Side Chains at a Nanobody Interface with PqqD

A phenylalanine, set in a helix near a group of strand residues, marks the site studied here on the target, the pyrroloquinoline quinone biosynthesis protein PqqD from unclassified Chloroflexota. The binder is a 125-residue nanobody. All structures and binding outcomes below are computed predictions, with nothing measured in an experiment.

Target sequence: MADNGTMKVRHCEGAVWRLIDGEVVVLSPVDISIHALTGCGGRVWELIMEEATVSEIIDAICDEYDVEPQRAQREITEFVNKLAAMKLVEMVPLVSGEVGR

Starting binder: EVQLLESGGGLVQPGGSLRLSCAASGRTSDLFLMGWFRQAPGKGREFVATITWKSDSTYYGDSVKGRFTISRDNSKNTAYLQMNSLRAEDTAVYYCAALVLDPEDKDSFFGDVYWGQGTQVTVSS

Structure prediction before any mutation:
Amino acid sequence: MADNGTMKVRHCEGAVWRLIDGEVVVLSPVDISIHALTGCGGRVWELIMEEATVSEIIDAICDEYDVEPQRAQREITEFVNKLAAMKLVEMVPLVSGEVGR
Amino acid sequence: EVQLLESGGGLVQPGGSLRLSCAASGRTSDLFLMGWFRQAPGKGREFVATITWKSDSTYYGDSVKGRFTISRDNSKNTAYLQMNSLRAEDTAVYYCAALVLDPEDKDSFFGDVYWGQGTQVTVSS
Repeated sequence: MADNGTMKVRHCEGAVWRLIDGEVVVLSPVDISIHALTGCGGRVWELIMEEATVSEIIDAICDEYDVEPQRAQREITEFVNKLAAMKLVEMVPLVSGEVGR
Repeated sequence: EVQLLESGGGLVQPGGSLRLSCAASGRTSDLFLMGWFRQAPGKGREFVATITWKSDSTYYGDSVKGRFTISRDNSKNTAYLQMNSLRAEDTAVYYCAALVLDPEDKDSFFGDVYWGQGTQVTVSS
């Protein structure tokens, strides 16, 4: 589960994914099941490719979608935690001197 | 909800061919992808092939490229897997999977995934 908004999120080394007809499709190595990311989930996935923090992801989604900030925080945190449980992403702390709040 | 029914498995000699079918029923209007996975005895599940439901895009696992062909017939809500040049290592239970995306659901981060019960393919002399 995500601890705070300053943790970076990055793709796990073993994650397999493709862009198919404009939708991100991932293969979870935990259960070897296929999933499509819909709604803003695809955009969140793109931001994770850029190693954004959870806070940066929330801010970007609030800027780009019609969603209230507290709802975005809750739902994006839940989504990122679910991707982590599927071994698709990992949470990494910022190193000294990289705090980009 | 979507139900998937696989058929076409069986026993075949090396070098032979089989055609698997996966018929989708229920709420099928928003089918996005259908595909096949397989699981050999004592091994993990492996991706085999997928096909997009409205475009012509197909994707194959490395171990089956050039030997297997996935296709679809939207009038029957059915995907097909033509398996040629079968080898002993193709022996597995083959599972159909479907991804359904509801274009009206803007609050969800995931589409729905459905699985069939599997069909046995055995390649043996």

Residues are numbered sequentially along each chain, without an antibody numbering scheme. Each step mutates the template, meaning the best binder so far, and is judged against it.

Step 1. Problem: In CDR1, F32 lies against target I20, D21, E23 and V25, and L33 also touches V25. What happens to predicted affinity when F32P and L33D are introduced? Solution: Predicted affinity falls sharply, and no reliable pose emerges. Losing the ring and adding a charge probably spoil a largely nonpolar contact.

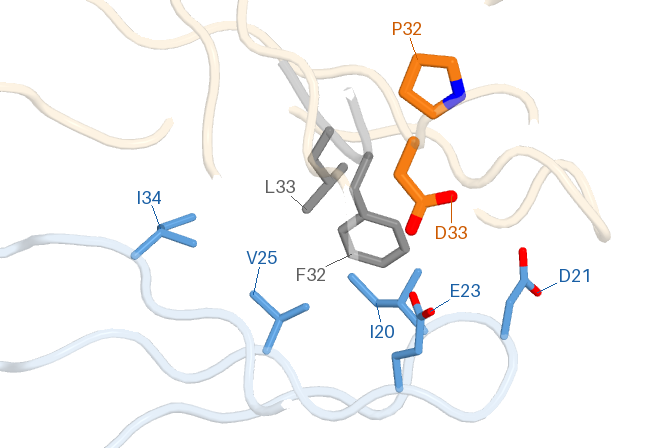
F32P and L33D near target I20, D21, E23 and V25, with old side chains gray, new ones orange and target residues blue. These views use one predicted model apiece and draw its polar contacts as dashes; the text counts only contacts that most of the models share.

Step 2. Problem: In CDR3, L99 rests on target I34 and H35. Does L99K raise, lower or preserve predicted binding? Solution: It greatly lowers predicted binding. The pose shifts, the lysine meets target L27 and I32, and binder R45 loses its hydrogen bonds to the target backbone. The original, largely nonpolar spot probably cannot accommodate a charge.

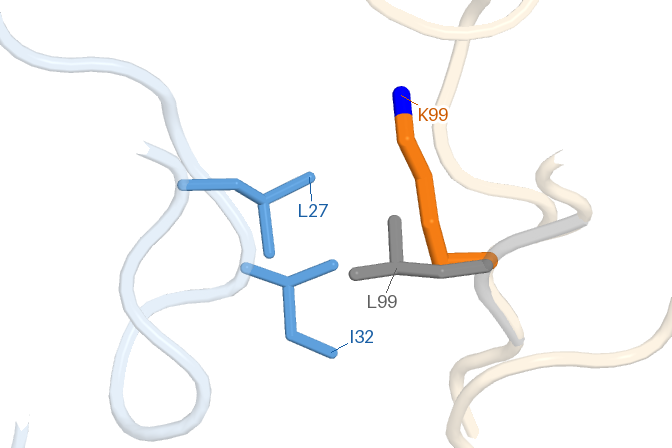
L99K near target L27 and I32, with the old binder laid onto the new pose.

Step 3. Problem: T52 in CDR2 grazes target I20 and D21. F110 in CDR3 sits in a pocket of target H35, L37, F79, K82, L83 and M86. How would you characterise the binding outcome of T52Q with F110V? Solution: Predicted binding is severely impaired, with no dependable pose. Valine is probably too small for the pocket, though T52Q may contribute.

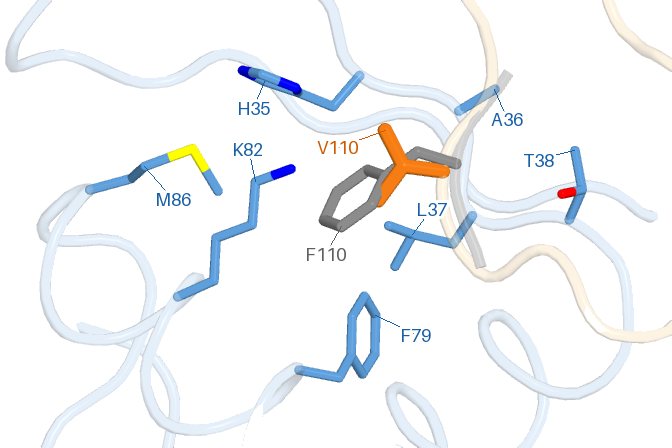
F110V among target H35, L37, F79, K82 and M86.

Step 4. Problem: L99 contacts target I34 and H35, while binder P103 has no lasting partner. What happens to affinity with L99G and P103F? Solution: Computed affinity drops steeply, and the binder's placement is uncertain. Removing the leucine side chain and a stiffening proline may loosen CDR3.

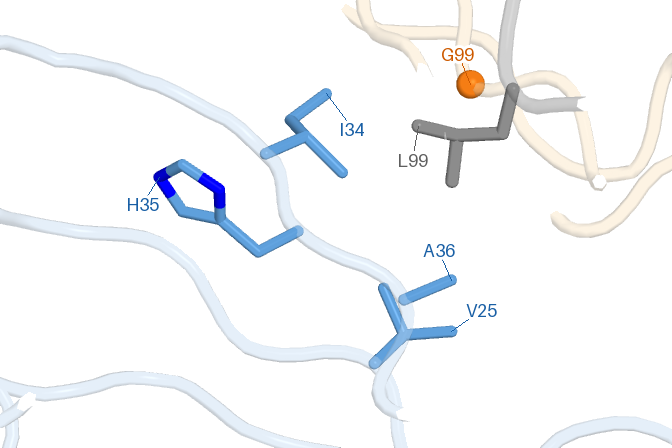
L99G beside target V25, I34, H35 and A36.

Step 5. Problem: S108 and F109 both hydrogen-bond through their backbones to target T38, and the ring touches target C40, G41, E75, I76 and F79. Do S108K and F109M raise, lower or preserve binding? Solution: They raise predicted binding, and both enter the template. The backbone bonds persist, and methionine keeps the ring's partners except I76. A flexible side chain may fit more comfortably, but the contacts do not explain the gain or single out either mutation.

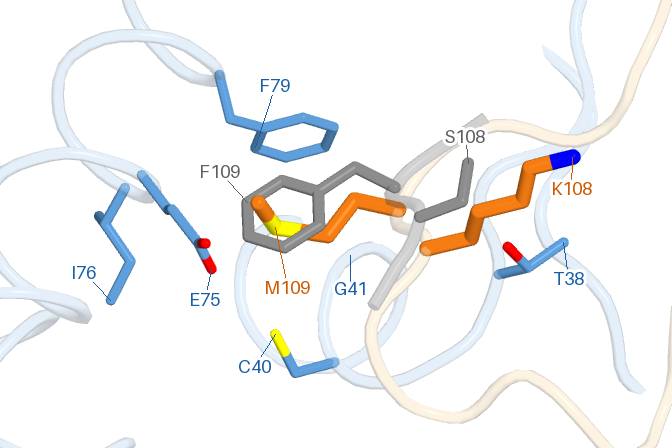
F109M and S108K near target T38, C40, G41, E75 and F79.

Step 6. Problem: L99 meets target I34 and H35, and M109 meets target C40, G41, E75 and F79. What is the binding outcome of L99G with M109L? Solution: Modelled binding is badly impaired, and no trustworthy pose results. L99G, shared with step 4, is the likelier cause, although it is not tested alone.

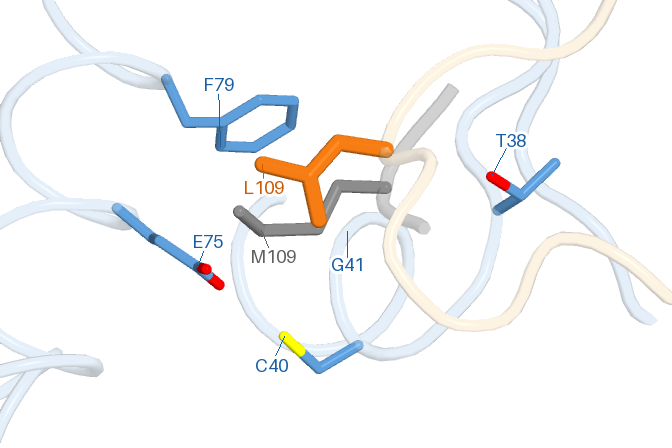
M109L beside target T38, C40, G41, E75 and F79.

Step 7. Problem: The K108 backbone bonds to target T38, and F110 fills the pocket around target F79. How does affinity respond to K108E and F110Y? Solution: Expected affinity falls a long way. E108 only brushes T38, and tyrosine retains just target L37, F79 and K82. Its hydroxyl may suit the greasy pocket poorly, though the charge reversal could also matter.

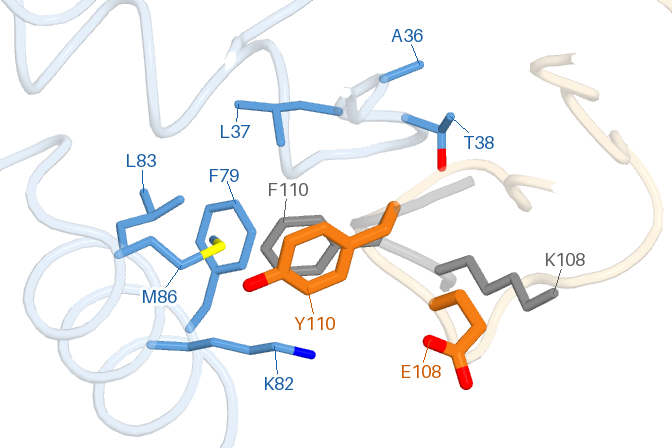
F110Y and K108E near target L37, T38, F79 and K82.

Step 8. Problem: L33 now skims target I34, while F110 occupies its pocket. Do L33Y and F110I raise, lower or preserve binding? Solution: They lower predicted binding drastically, leaving no credible pose. Branched isoleucine probably cannot replace a flat ring despite being hydrophobic, and the bulkier Y33 may add trouble.

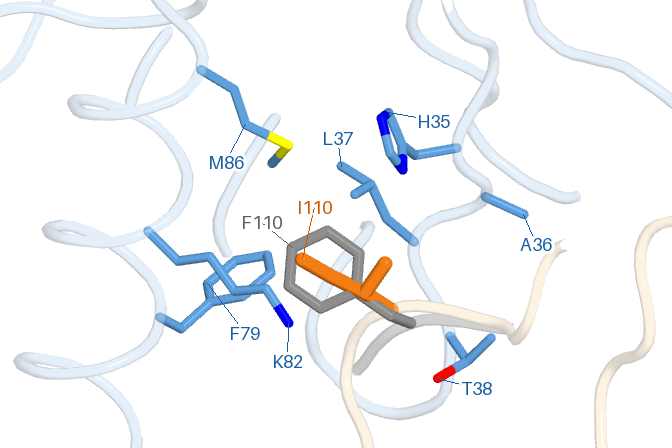
F110I among target H35, L37, F79, K82 and M86.

Step 9. Problem: S55 in CDR2 hydrogen-bonds to target D21, and the K108 backbone to target T38. How would you describe binding after S55G and K108H? Solution: Predicted binding is impaired. Histidine keeps the backbone bond, but glycine loses hold of D21. The missing serine hydroxyl is a plausible cause, as is the loss of lysine's charge.

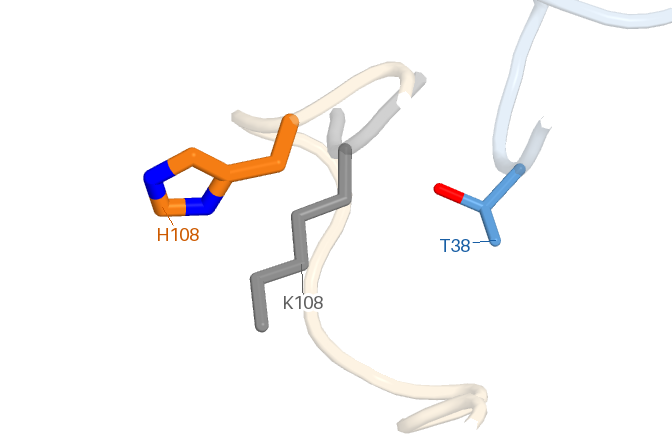
K108H beside target T38.

Step 10. Problem: D107 in CDR3 forms a salt bridge with target R71. What happens to affinity when D107Y is introduced? Solution: Predicted affinity rises, and Y107 joins the template. Tyrosine lies against target V67, R71, A72 and E75 and hydrogen-bonds to the backbone of target E68. Binder K106 gains a bond to the backbone of target D66. Covering this patch seems worth more than the salt bridge.

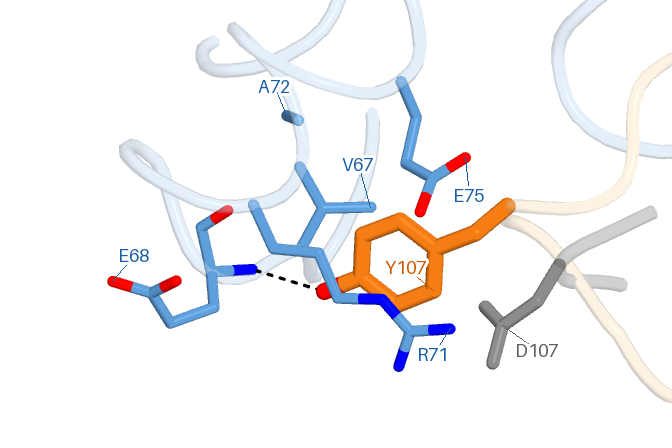
D107Y among target V67, E68, R71, A72 and E75.

Step 11. Problem: L101 touches target E23 and T38, and D105 grazes target G39. Do L101F and D105E raise, lower or preserve binding? Solution: They lower computed binding. Phenylalanine finds no new partner, E105 makes no stable contact, and binder K106 and Y107 lose their bonds to target D66 and E68. The larger side chains may nudge CDR3 out of place.

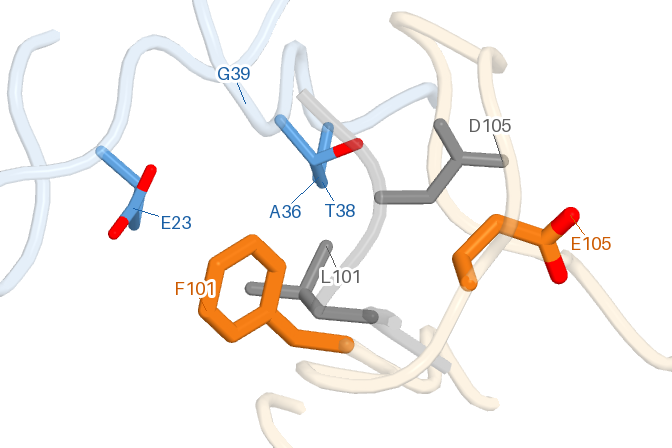
L101F and D105E near target E23, A36, T38 and G39.

Step 12. Problem: K106 bonds to the backbones of target C40 and D66 and touches target V67, while F110 sits in its pocket. What is the binding outcome of K106Y with F110R? Solution: Predicted binding is greatly impaired, with no convincing pose. Burying arginine in a mostly hydrophobic pocket is probably costly, although K106Y may share the blame.

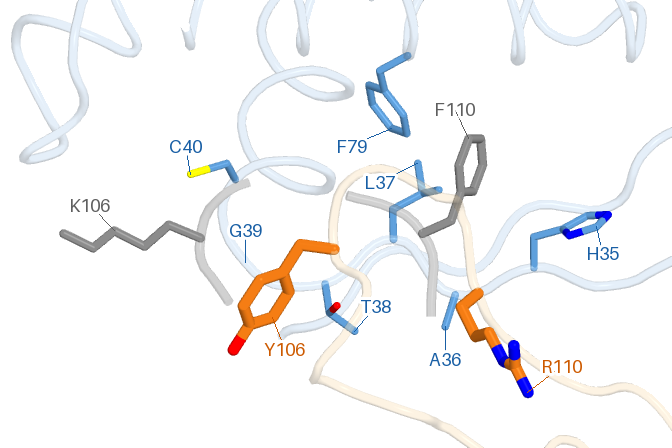
F110R and K106Y near target H35, L37, C40 and F79.

Step 13. Problem: Y59 in CDR2 leans on target R18 and I20. What does Y59N do to affinity? Solution: Modelled affinity holds roughly steady, and the template keeps Y59. Asparagine gives up I20 but still touches R18 and adds a hydrogen bond to it, apparently an even trade.

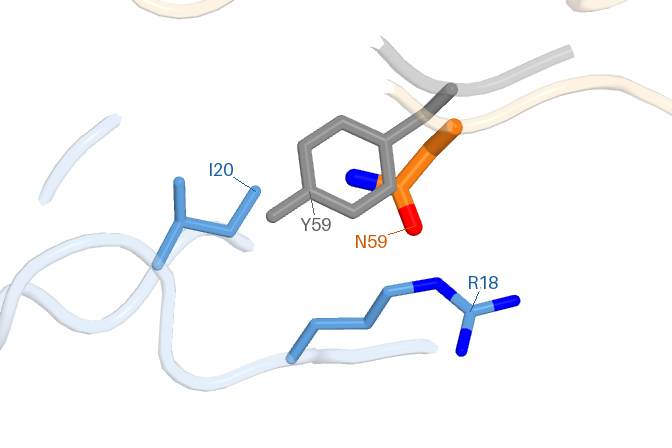
Y59N beside target R18 and I20.

Step 14. Problem: S55 bonds to target D21, and F110 reaches target H35, L83 and M86 within its pocket. Do S55L and F110Y raise, lower or preserve binding? Solution: They sharply lower predicted binding. Leucine touches D21 without bonding, although binder T52 and S57 now bond to it. Tyrosine hydrogen-bonds to target K82 but loses H35, L83 and M86, as in step 7, which again suggests a poor fit.

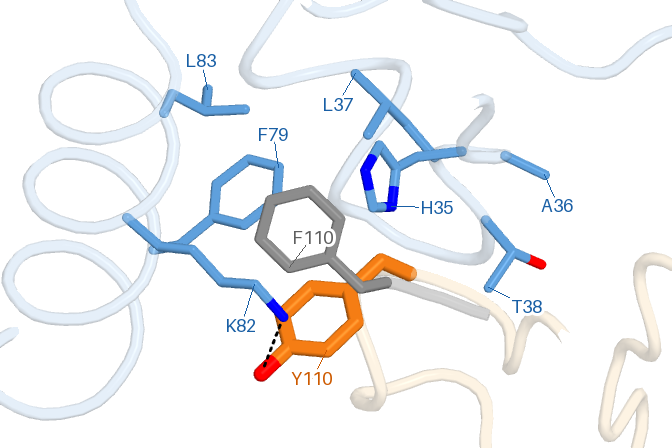
F110Y among target H35, L37, F79, K82 and L83.

Step 15. Problem: T50 scarcely reaches target I34, while K106 engages target C40, D66 and V67. How would you characterise binding after T50M and K106S? Solution: Predicted binding is essentially unchanged, and neither mutation is kept. Methionine settles against I34, and serine retains only the backbone bond to C40. Added packing may offset the lost lysine contacts, or both changes may matter little.

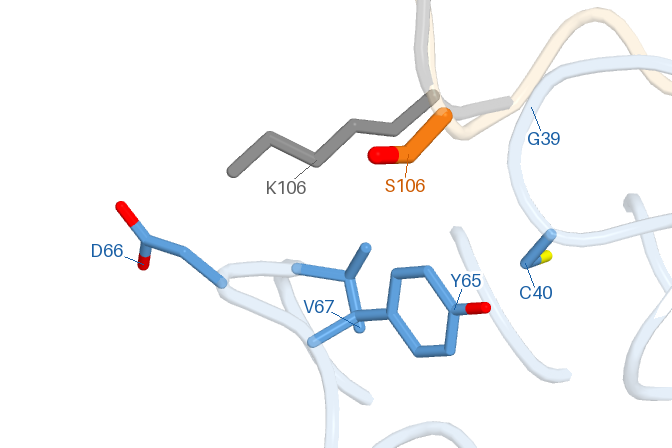
K106S near target C40, Y65, D66 and V67.

Step 16. Problem: F110 contacts target H35, L37, F79, K82, L83 and M86. What happens to affinity with F110H? Solution: Computed affinity plunges, and histidine keeps only L37. This lone mutation isolates the position's importance, and suggests that a smaller, more polar ring cannot satisfy the pocket.

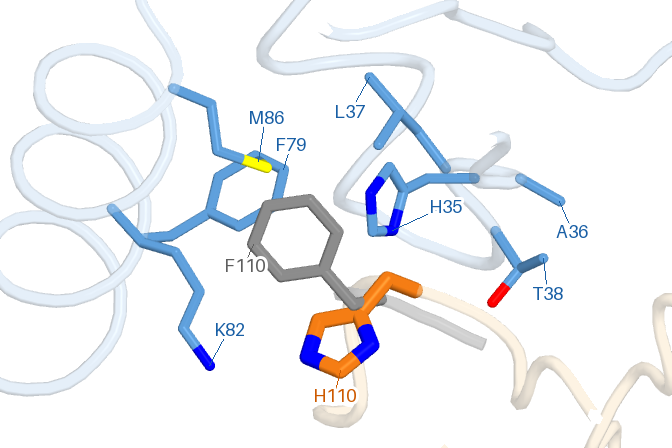
F110H among target H35, L37, F79, K82 and M86.

Step 17. Problem: T50 brushes target I34, and L99 now spans target I34, H35 and A36. Do T50V and L99F raise, lower or preserve binding? Solution: They lower expected binding. Both new side chains touch only I34, and binder framework residue F37 loses target L27 and I32. The rigid ring may fit this strand less closely than leucine, though T50V could contribute.

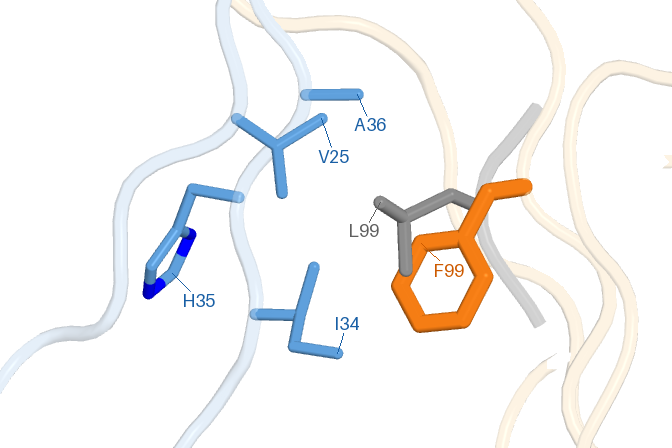
L99F beside target V25, I34, H35 and A36.

Step 18. Problem: T52 now touches target D21, and Y107 covers target V67, R71, A72 and E75 while bonding to target E68. What is the binding outcome of T52A with Y107L? Solution: Predicted binding improves, and both enter the template. Alanine only grazes target I20 and D21. Leucine keeps tyrosine's packing without its hydrogen bond, and binder D105 gains a salt bridge to target R71. Nonpolar coverage seems sufficient at 107, though neither mutation earns sole credit.

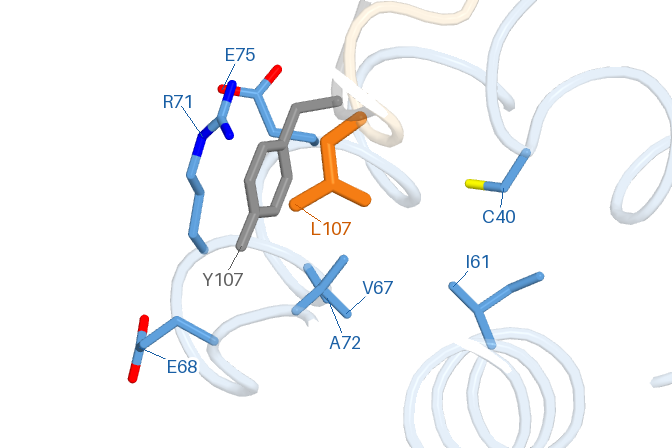
Y107L among target V67, E68, R71, A72 and E75.

Step 19. Problem: L33 now rests on target I20, and G111 pairs backbone to backbone with target A36. What happens to affinity with L33V and G111W? Solution: Predicted affinity falls steeply. Valine keeps I20, and tryptophan keeps the backbone bond while adding contacts with target A36, L37 and T38. However, binder L101 loses target E23, and binder K106 loses target C40 and Y65. The bulky ring probably displaces other parts of CDR3.

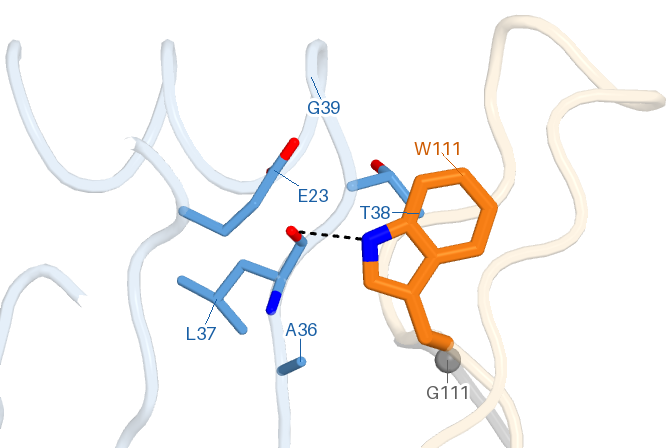
G111W near target E23, A36, L37 and T38.

The best design comes from step 18. It differs from the starting binder by T52A, D107L, S108K and F109M, and is predicted to bind far better, with a confidently modelled interface.

Final binder: EVQLLESGGGLVQPGGSLRLSCAASGRTSDLFLMGWFRQAPGKGREFVATIAWKSDSTYYGDSVKGRFTISRDNSKNTAYLQMNSLRAEDTAVYYCAALVLDPEDKLKMFGDVYWGQGTQVTVSS

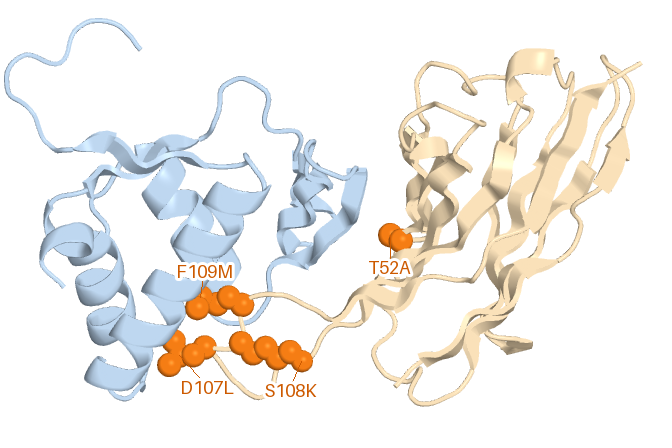
The whole final complex, with the target pale blue, the binder pale orange and side chains that differ from the start as orange spheres.

The predictions favor an interface carried mainly by CDR3. Binder position 110 needs phenylalanine in the pocket around target L37, F79 and L83, as every design with a replacement there fares far worse. Leucine suits binder position 99, against target I34 to A36. At binder 107, leucine or tyrosine covering target V67, R71, A72 and E75 is preferred to aspartate, and binder K108 and M109 are favored as a pair. Backbone bonds from binder 106, 109 and 111 to target C40, T38 and A36 appear to hold the loop in register.

On the less direct evidence of paired mutations, the predictions also favor keeping binder F32 against target I20 and V25, a serine at binder 55 to bond with target D21, and glycine at binder 111. Binder 59 accepts either tyrosine or asparagine. The changes to avoid are charge or glycine at 99, polar or aliphatic substitutes at 110, and extra bulk at 99, 101 or 111, which accompanies lost contacts elsewhere in the interface.